Shaping an antibody Fv against a RidA family protein

The site on this RidA family protein, from a Chloroflexota bacterium, poses a problem of fit. Much of it is helix and loop rich in alanine and glycine, which offer shallow nonpolar surface and exposed backbone, with a few larger hydrophobic and charged side chains among them. A binder has to cover that surface without stranding its polar groups.

Target sequence: MTITRINPEQLHTPPGYHHVTLVESRRLLLLAGQCPIDRSGSLVGPDDVDAQVDQVASNALAALTAAGAGPEHVVRAVIYVVTDDQAVLASVWRRLMASAIASALTSASTLLGVARLGFIGQLVELELTAALD

Starting Fv: VH: DVQLQESGPSLVKPSQTLSLTCSVTGDSIGGDMLSWIRKFPGNRLEYMGFVAAEDFNTYNPSLKSRISITRDTSKNQYYLDLNSVTTEDTATYYCANKSPFYWGQGTLVTVSA VL: DIVLTQSPATLSVTPGNSVSLSCRASQSVGIALHWYQQKSHESPRLLIKYAGQLSSGIPSRFSGSGSGTDFTLSINSVETEDFGMYFCQQLYKSVATFGGGTKLEIK

Computed backbone of the complex, before any changes:
């Protein structure tokens, strides 16, 4: 398995991620969008985006490890945040980069604000794709 | 294979700035995050902080006013500056990637008059 | 800060016997807990990542278990090269913390 991360000189320097992640592997691990829901099915951190980021990061780590992967195997990340405020987007990015799954954000990544997510009160969702041999 | 090598002075006087370099070989640091960790006499480990791309860092609050961690992607190097050192800053300093840690070789820094 | 308490502080064992080392967190860290071995004059070596994943190149006699607040490192049939210090480490939130260590020594 090889994972090559590329920032072409003609493109801007990204804040932690790479423009291109080239993958040569035998298997792909596709995670469902990870939500800030605990194992009982309850929303963690109503109106608390930081608590929701922490729960989503913990859930993503559990899902990766259940398949024998870790954050270092992630090759694509999409981060969804319910907000129209770019400061909140930046705050979520910074918190994820400081989390247990920080290495998952070094590959090709997209961060966006959305109007709503699927669970009532949900503010954050994380969609990951990983590569395995 | 990533190799991490710490370099810098082994002796620093109180009130001065401790400056260390971590050189990374085997991988580019463009996507990696690098941490500094120190081990005191008596085997206590302290996480100091990390740096990622462009002005993004997180510091241990106990060091927040004294610490700066920076990087130079073109040289594959990371830097630790710890200001206003005292004898209590005597430790072995390690660089490591972001957790889970894969550690450098470590460099002992003694702070002494 | 999340405090990690390791026990026992020192563990004496005859080679060939099995041991378990404990790490307890002051609050849940999920599975964001790692184990390191450090021998004299060496850098720490990653043994177990994310509570239970064996790191590359680590012998299968090492294993990890636990989640939340209670974690265990197990060594089946301790070998003479296994003596040294063992540390747990968490990074659930933004600042990592370490346990105080368990010294594994020959009985």
């Amino acid at each position: 398995m090889t994972i090559t991360r590329i920032n072409p000189e003609q493109l801007h320097t990204p804040p932690g991620y790479h423009h291109v992640t080239l993958v040569e592997s035998r298997r792909l691990l596709l995670l469902a969008g990870q939500c800030p829901i605990d194992r009982s099915g309850s929303l963690v951190g109503p109106d608390d985006v930081d608590a929701q980021v922490d729960q989503v990061a913990s859930n993503a780590l559990a899902a990766l490890t259940a398949a024998g992967a870790g954050p270092e195997h992630v090759v694509r990340a999409v981060i969804y945040v319910v907000t129209d405020d770019q400061a909140v987007l930046a705050s979520v990015w910074r918190r994820l980069m400081a989390s247990a799954i920080a290495s998952a954000l070094t590959s090709a990544s997209t961060l966006l604000g959305v109007a709503r997510l699927g669970f009532i009160g949900q503010l954050v969702e994380l969609e990951l794709t990983a590569a395995l041999d | 294979d990533v190799q991490l090598q710490e370099s810098g002075p082994s002796l620093v006087k109180p009130s001065q700035t401790l400056s260390l370099t971590c050189s990374v070989t085997g991988d580019s640091i463009g996507g990696d995050m690098l941490s500094w960790i120190r081990k005191f006499p008596g085997n206590r480990l302290e996480y100091m902080g990390f740096v990622a791309a462009e002005d993004f860092n997180t510091y241990n609050p106990s060091l927040k006013s004294r610490i700066s961690i920076t990087r130079d992607t073109s040289k594959n190097q990371y830097y630790l500056d710890l200001n206003s050192v005292t004898t209590e800053d005597t430790a072995t300093y390690y660089c490591a990637n972001k957790s889970p840690f894969y550690w450098g070789q470590g460099t002992l820094v003694t702070v002494s008059a | 800060d999340i405090v990690l308490t390791q026990s026992p502080a020192t563990l004496s064992v005859t080679p060939g016997n099995s041991v378990s080392l404990s790490c307890r967190a002051s609050q849940s860290v999920g599975i964001a807990l790692h184990w390191y071995q450090q021998k004299s004059h060496e850098s720490p070596r990653l043994l177990i990542k994310y509570a239970g994943q064996l790191s590359s190149g680590i012998p299968s006699r090492f294993s990890g278990s636990g989640s939340g607040t209670d974690f265990t490192l197990s060594i089946n049939s301790v070998e003479t090269e296994d003596f040294g210090m063992y540390f747990c480490q968490q990074l659930y939130k933004s600042v990592a913390t370490f346990g105080g260590g368990t010294k594994l020594e020959i009985k």

Nothing here is measured: every structure and every effect on binding comes from computational prediction. Binder residues carry H: or L: for the heavy or light chain, and target residues have no prefix. Numbering is sequential along each chain and follows no antibody scheme. Each mutant is made from, and compared with, the parent, meaning the best design so far.

The first mutant combines H:I29V in CDR-H1 with H:F101L in CDR-H3. Neither original residue keeps up a contact with the target. Predicted binding is improved, and both mutations are carried forward. The smaller side chains also stay off the target, but L:Leu91 gains contact with Ala100 and L:Ser94 with Ala98. The effect may be indirect, through the way the loops settle, and cannot be assigned to either mutation.

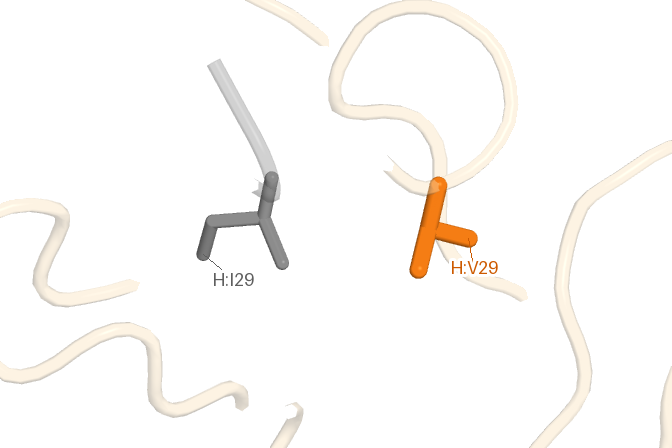
H:I29V with the parent laid onto the mutant's pose and no target residue near enough to draw; close-ups show old side chains in gray, new ones in orange and target residues in blue. Throughout, dashed lines are the polar contacts of just the one model drawn; the text goes by what most predictions agree on, which may be fewer bonds.

Next, H:G31I is paired with L:Y50L. H:Gly31, in CDR-H1, only grazes Gly16 and Thr106, while L:Tyr50, in CDR-L2, lies against Leu61, Thr65 and Pro71 and hydrogen bonds to Glu72. The pair is predicted to impair binding severely and is dropped. No reliable placement on the target emerges. Leucine lacks the tyrosine's flat ring and hydroxyl, and isoleucine restricts a flexible backbone position, so either could be responsible.

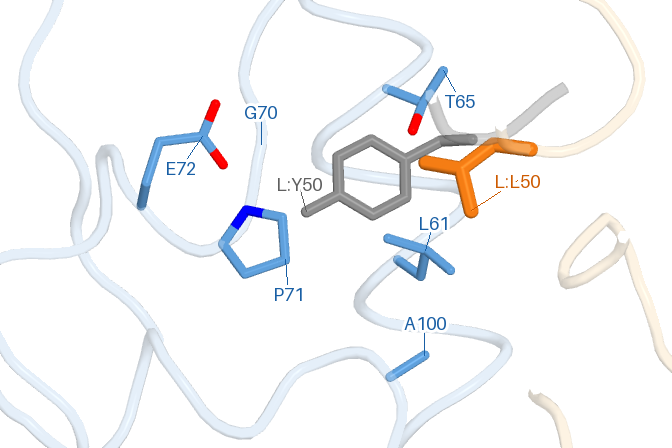
L:Y50L with target Leu61, Thr65, Gly70, Pro71, Glu72 and Ala100.

H:S99F and L:Y50M change a CDR-H3 serine that brushes Ala100 and the same tyrosine. This mutant is expected to reduce affinity greatly, so the parent stays. Its binding mode is too uncertain to read. Methionine cannot replace the hydrogen bond to Glu72, and phenylalanine may be too bulky for the serine's place.

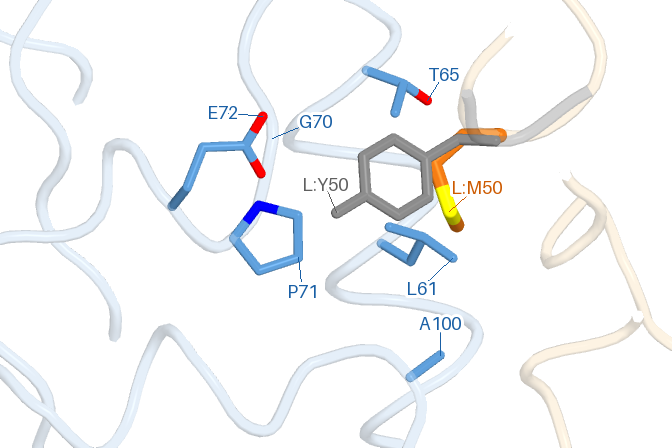
L:Y50M, with the mutant laid onto the parent's pose, near Leu61, Thr65, Gly70, Pro71, Glu72 and Ala100.

H:F56L with L:Y50N replaces aromatic rings on both chains. H:Phe56, in CDR-H2, rests against Arg94 and Met97, and L:Tyr50 covers the patch around Leu61. Predicted binding is sharply reduced, and neither mutation is kept. The model cannot settle on a complex, plausibly because both replacements offer less surface.

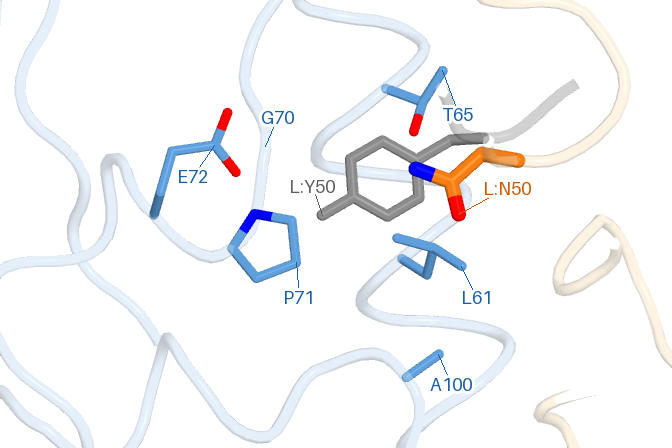
L:Y50N beside Leu61, Thr65, Gly70, Pro71, Glu72 and Ala100.

L:A32V and L:L91I both introduce beta-branched side chains. L:Ala32, in CDR-L1, lightly contacts Leu61 and Ala100. L:Leu91, in CDR-L3, sits against Ala100 and shares a backbone hydrogen bond with it. Together they are predicted to impair binding markedly, and the parent is retained. There is no dependable pose to inspect, but branching close to the main chain might crowd the approach of Ala100.

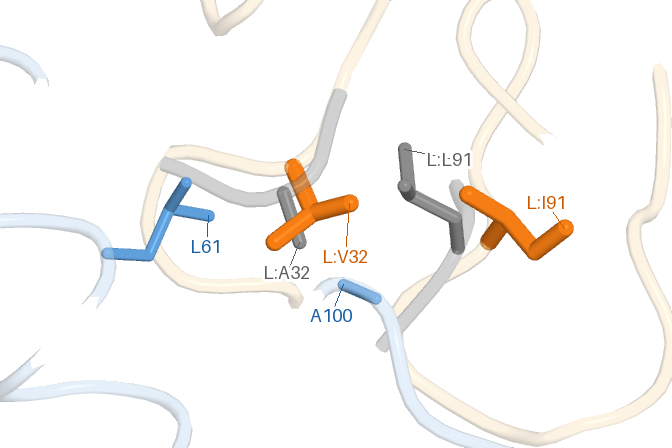
L:A32V and L:L91I with Leu61 and Ala100.

Further along CDR-L3 come L:K93F and L:S94V. The lysine lies near the similarly charged Arg95, and the serine touches Ala98. A large reduction in affinity is expected, and both are discarded. The Fv finds no convincing position. Any relief of charge repulsion seems to be outweighed, perhaps because this stretch of the loop needs polar side chains.

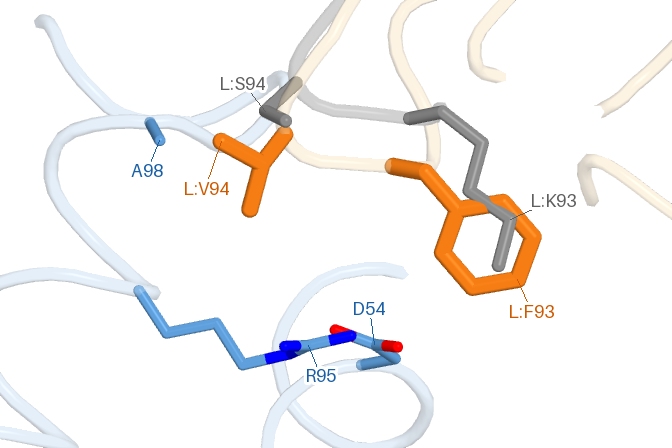
L:K93F and L:S94V with Asp54, Arg95 and Ala98.

The next mutant carries H:A53S, H:E54D and L:L91F. In CDR-H2, H:Ala53 contacts Pro15 and H:Glu54 skims Thr13 and Pro15, while L:Leu91 has its side-chain and backbone contacts with Ala100. The combination is predicted to improve binding and becomes the parent. H:Ser53 only grazes Pro15 and Gly16, and H:Asp54 has no lasting contact. L:Phe91 still lies against Ala100, but the backbone hydrogen bond now comes from L:Tyr92. L:Lys93 gains a salt bridge with target Asp54 and L:Tyr50 reaches Gly70, while L:Ser94 loses its packing against Ala98. A better seated light chain is a reasonable explanation, though no single mutation can take the credit.

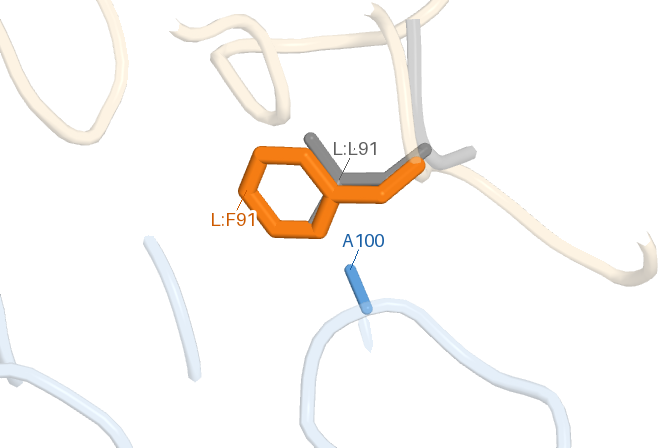
L:L91F next to Ala100.

H:F50I, L:I31S and L:Y50M are then tested together. H:Phe50, in CDR-H2, contacts Ala98, and L:Ile31, in CDR-L1, contacts Leu61 and Thr65. L:Tyr50 now spans Leu61, Thr65 and Gly70 through Glu72, keeping its hydrogen bond. Predicted binding is greatly reduced, and the set is rejected. No trustworthy complex is obtained, which may reflect nonpolar contact being stripped from both chains at once.

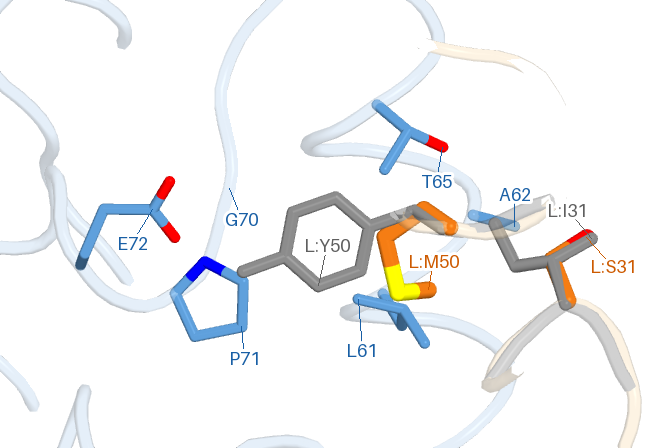
L:Y50M and L:I31S, with the mutant laid onto the parent's pose, near Leu61, Ala62, Thr65, Gly70, Pro71 and Glu72.

L:Q53M is a single mutation in CDR-L2, where the glutamine hydrogen bonds to the backbone of Ala69. It is expected to enhance affinity and is carried forward. Methionine gives up that bond and lies against Thr65 and Gly68. An exposed hydrogen bond competes with water, so covering this shallow surface with a flexible nonpolar chain is probably worth more.

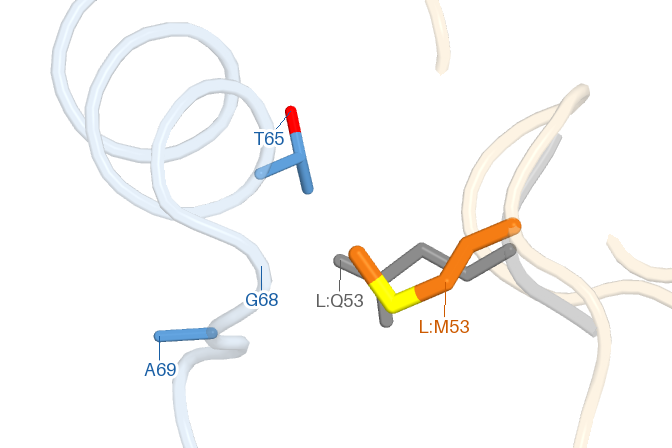
L:Q53M with Thr65, Gly68 and Ala69.

H:S99N is combined with L:I31L. In this parent H:Ser99 has no persistent contact, and L:Ile31 touches Leu61 and Thr65. Predicted binding is improved, and both join the parent. H:Asn99 hydrogen bonds to the backbone of Ala100, and L:Leu31 keeps Leu61 while trading Thr65 for Ala62. The amide's longer reach and the leucine's different branching could each help, but their contributions are not separated.

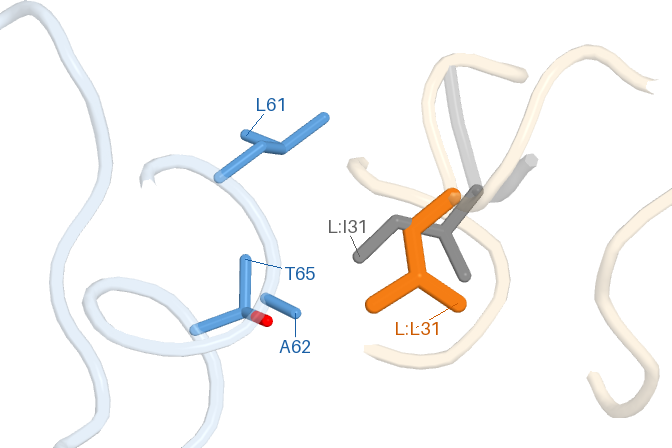
L:I31L with Leu61, Ala62 and Thr65.

H:G31N and L:Y92H follow. The backbone of H:Gly31 now hydrogen bonds to Thr106, and L:Tyr92 rests against target Asp54 while bonding to the Ala100 backbone. The mutant is predicted to impair binding strongly and is set aside. H:Asn31 contacts and hydrogen bonds to His18 in place of Thr106. L:His92 keeps the backbone bond but loses Asp54. The new contact apparently does not make up for those given up.

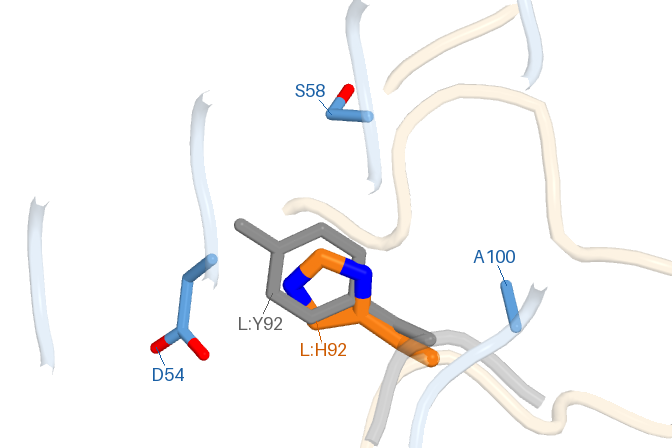
L:Y92H with Asp54, Ser58 and Ala100.

H:G31N appears again, this time with L:A96F. The glycine has its bond to Thr106, and L:Ala96, in CDR-L3, makes no regular contact. Affinity is expected to fall steeply, so the parent stands. H:Asn31 only brushes His18. L:Phe96 reaches Ala98 and L:Phe91 gains Leu61, but H:Lys98 loses both Ala98 and its hydrogen bond to the backbone of target Ser99, and H:Leu101 loses Glu72. The added ring may displace CDR-H3. Both asparagine mutants also lose the Thr106 bond, which suggests that glycine suits this position, although it is never changed alone.

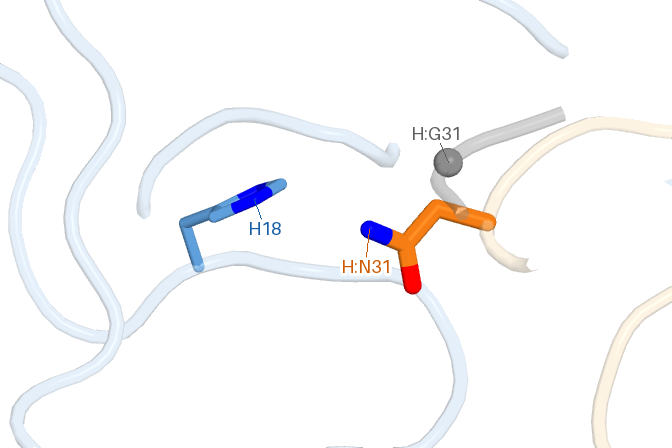
H:G31N near His18, with the parent laid onto the mutant's pose.

L:Y50L is now made by itself, replacing the tyrosine that spans Leu61 to Glu72 and hydrogen bonds to the latter. Predicted binding is much reduced, and the tyrosine stays. Leucine retains only Leu61. The heavy chain's contacts shift too: H:Asp32 bonds to His18, H:Ser53 bonds to the Gly16 backbone and H:Met33 trades Met97 for Ser103, while H:Phe50 and H:Lys98 lose Ala98. This mutation alone is enough for a large loss, probably because the ring and hydroxyl help position the whole Fv.

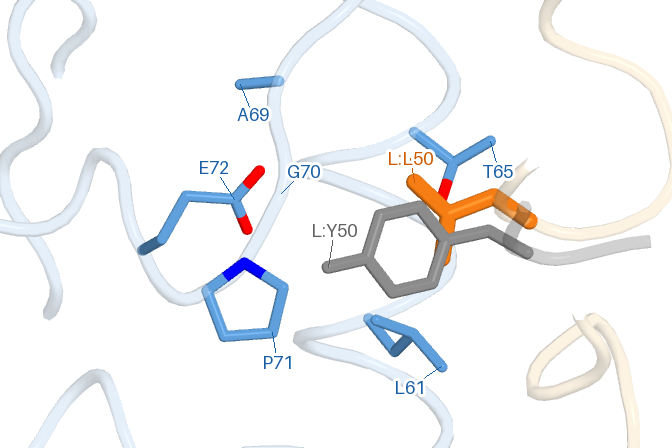
L:Y50L with Leu61, Thr65, Ala69, Gly70, Pro71 and Glu72.

H:F56Y with L:Y50Q adds a hydroxyl to the ring against Arg94 and Met97 and puts an amide in place of the tyrosine bonded to Glu72. The pair is predicted to impair binding heavily and is not kept. The modelled complex is too uncertain to give contacts. Glutamine can hydrogen bond but lacks a broad face, which fits the other replacements of L:Tyr50. The effect of H:F56Y alone remains unknown.

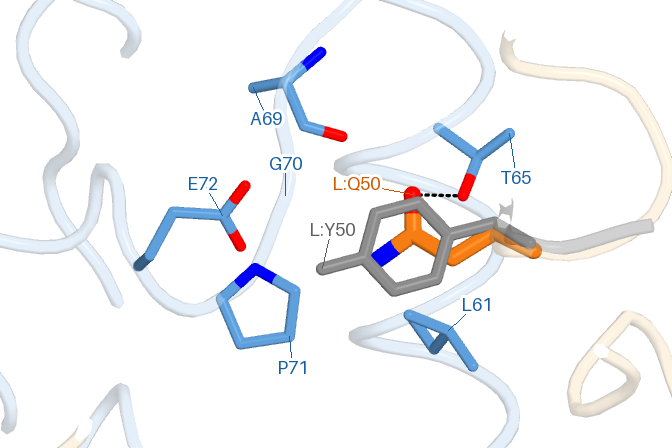
L:Y50Q with Leu61, Thr65, Ala69, Gly70, Pro71 and Glu72.

The best design overall carries H:I29V, H:A53S, H:E54D, H:S99N, H:F101L, L:I31L, L:Q53M and L:L91F. Its predicted binding is greatly improved over the start, and its interface is modelled with confidence.

Final Fv: VH: DVQLQESGPSLVKPSQTLSLTCSVTGDSVGGDMLSWIRKFPGNRLEYMGFVASDDFNTYNPSLKSRISITRDTSKNQYYLDLNSVTTEDTATYYCANKNPLYWGQGTLVTVSA VL: DIVLTQSPATLSVTPGNSVSLSCRASQSVGLALHWYQQKSHESPRLLIKYAGMLSSGIPSRFSGSGSGTDFTLSINSVETEDFGMYFCQQFYKSVATFGGGTKLEIK

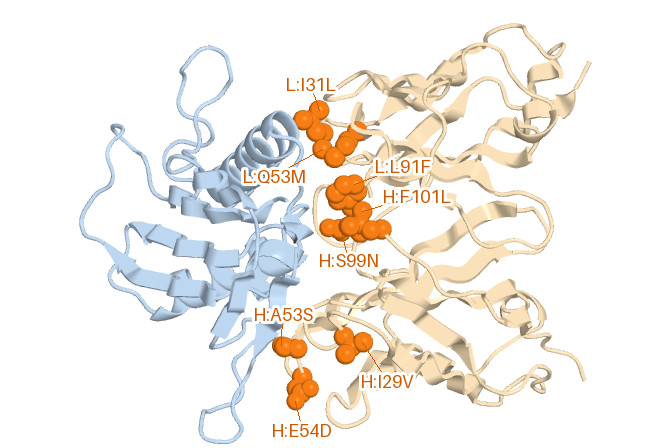
The final complex, with the target pale blue, the binder pale orange and side chains that differ from the start as orange spheres.

The predictions favor tyrosine at L:50, covering Leu61, Thr65 and Pro71 and bonding to Glu72, which also forms a salt bridge with framework L:Lys49. They favor nonpolar neighbors, with methionine at L:53 over Thr65 and Gly68 and leucine at L:31 against Leu61 and Ala62. The target's Arg94 to Ala102 stretch is covered by H:Met33, H:Phe50, H:Phe56, H:Lys98 and L:Phe91, and its exposed backbone takes hydrogen bonds from H:Lys98, H:Asn99, L:Tyr92 and L:Ser94. Glycine at H:31 bonds to Thr106, and lysine at L:93 pairs with target Asp54.

The clearest change to avoid is loss of the L:50 tyrosine. On the weaker evidence of combined mutations, the predictions also disfavor side chains at H:31, large rings at H:99 or L:96, beta branching at L:32 and L:91, hydrophobic replacements at L:93 and L:94, and smaller residues at H:50, H:56 or L:92.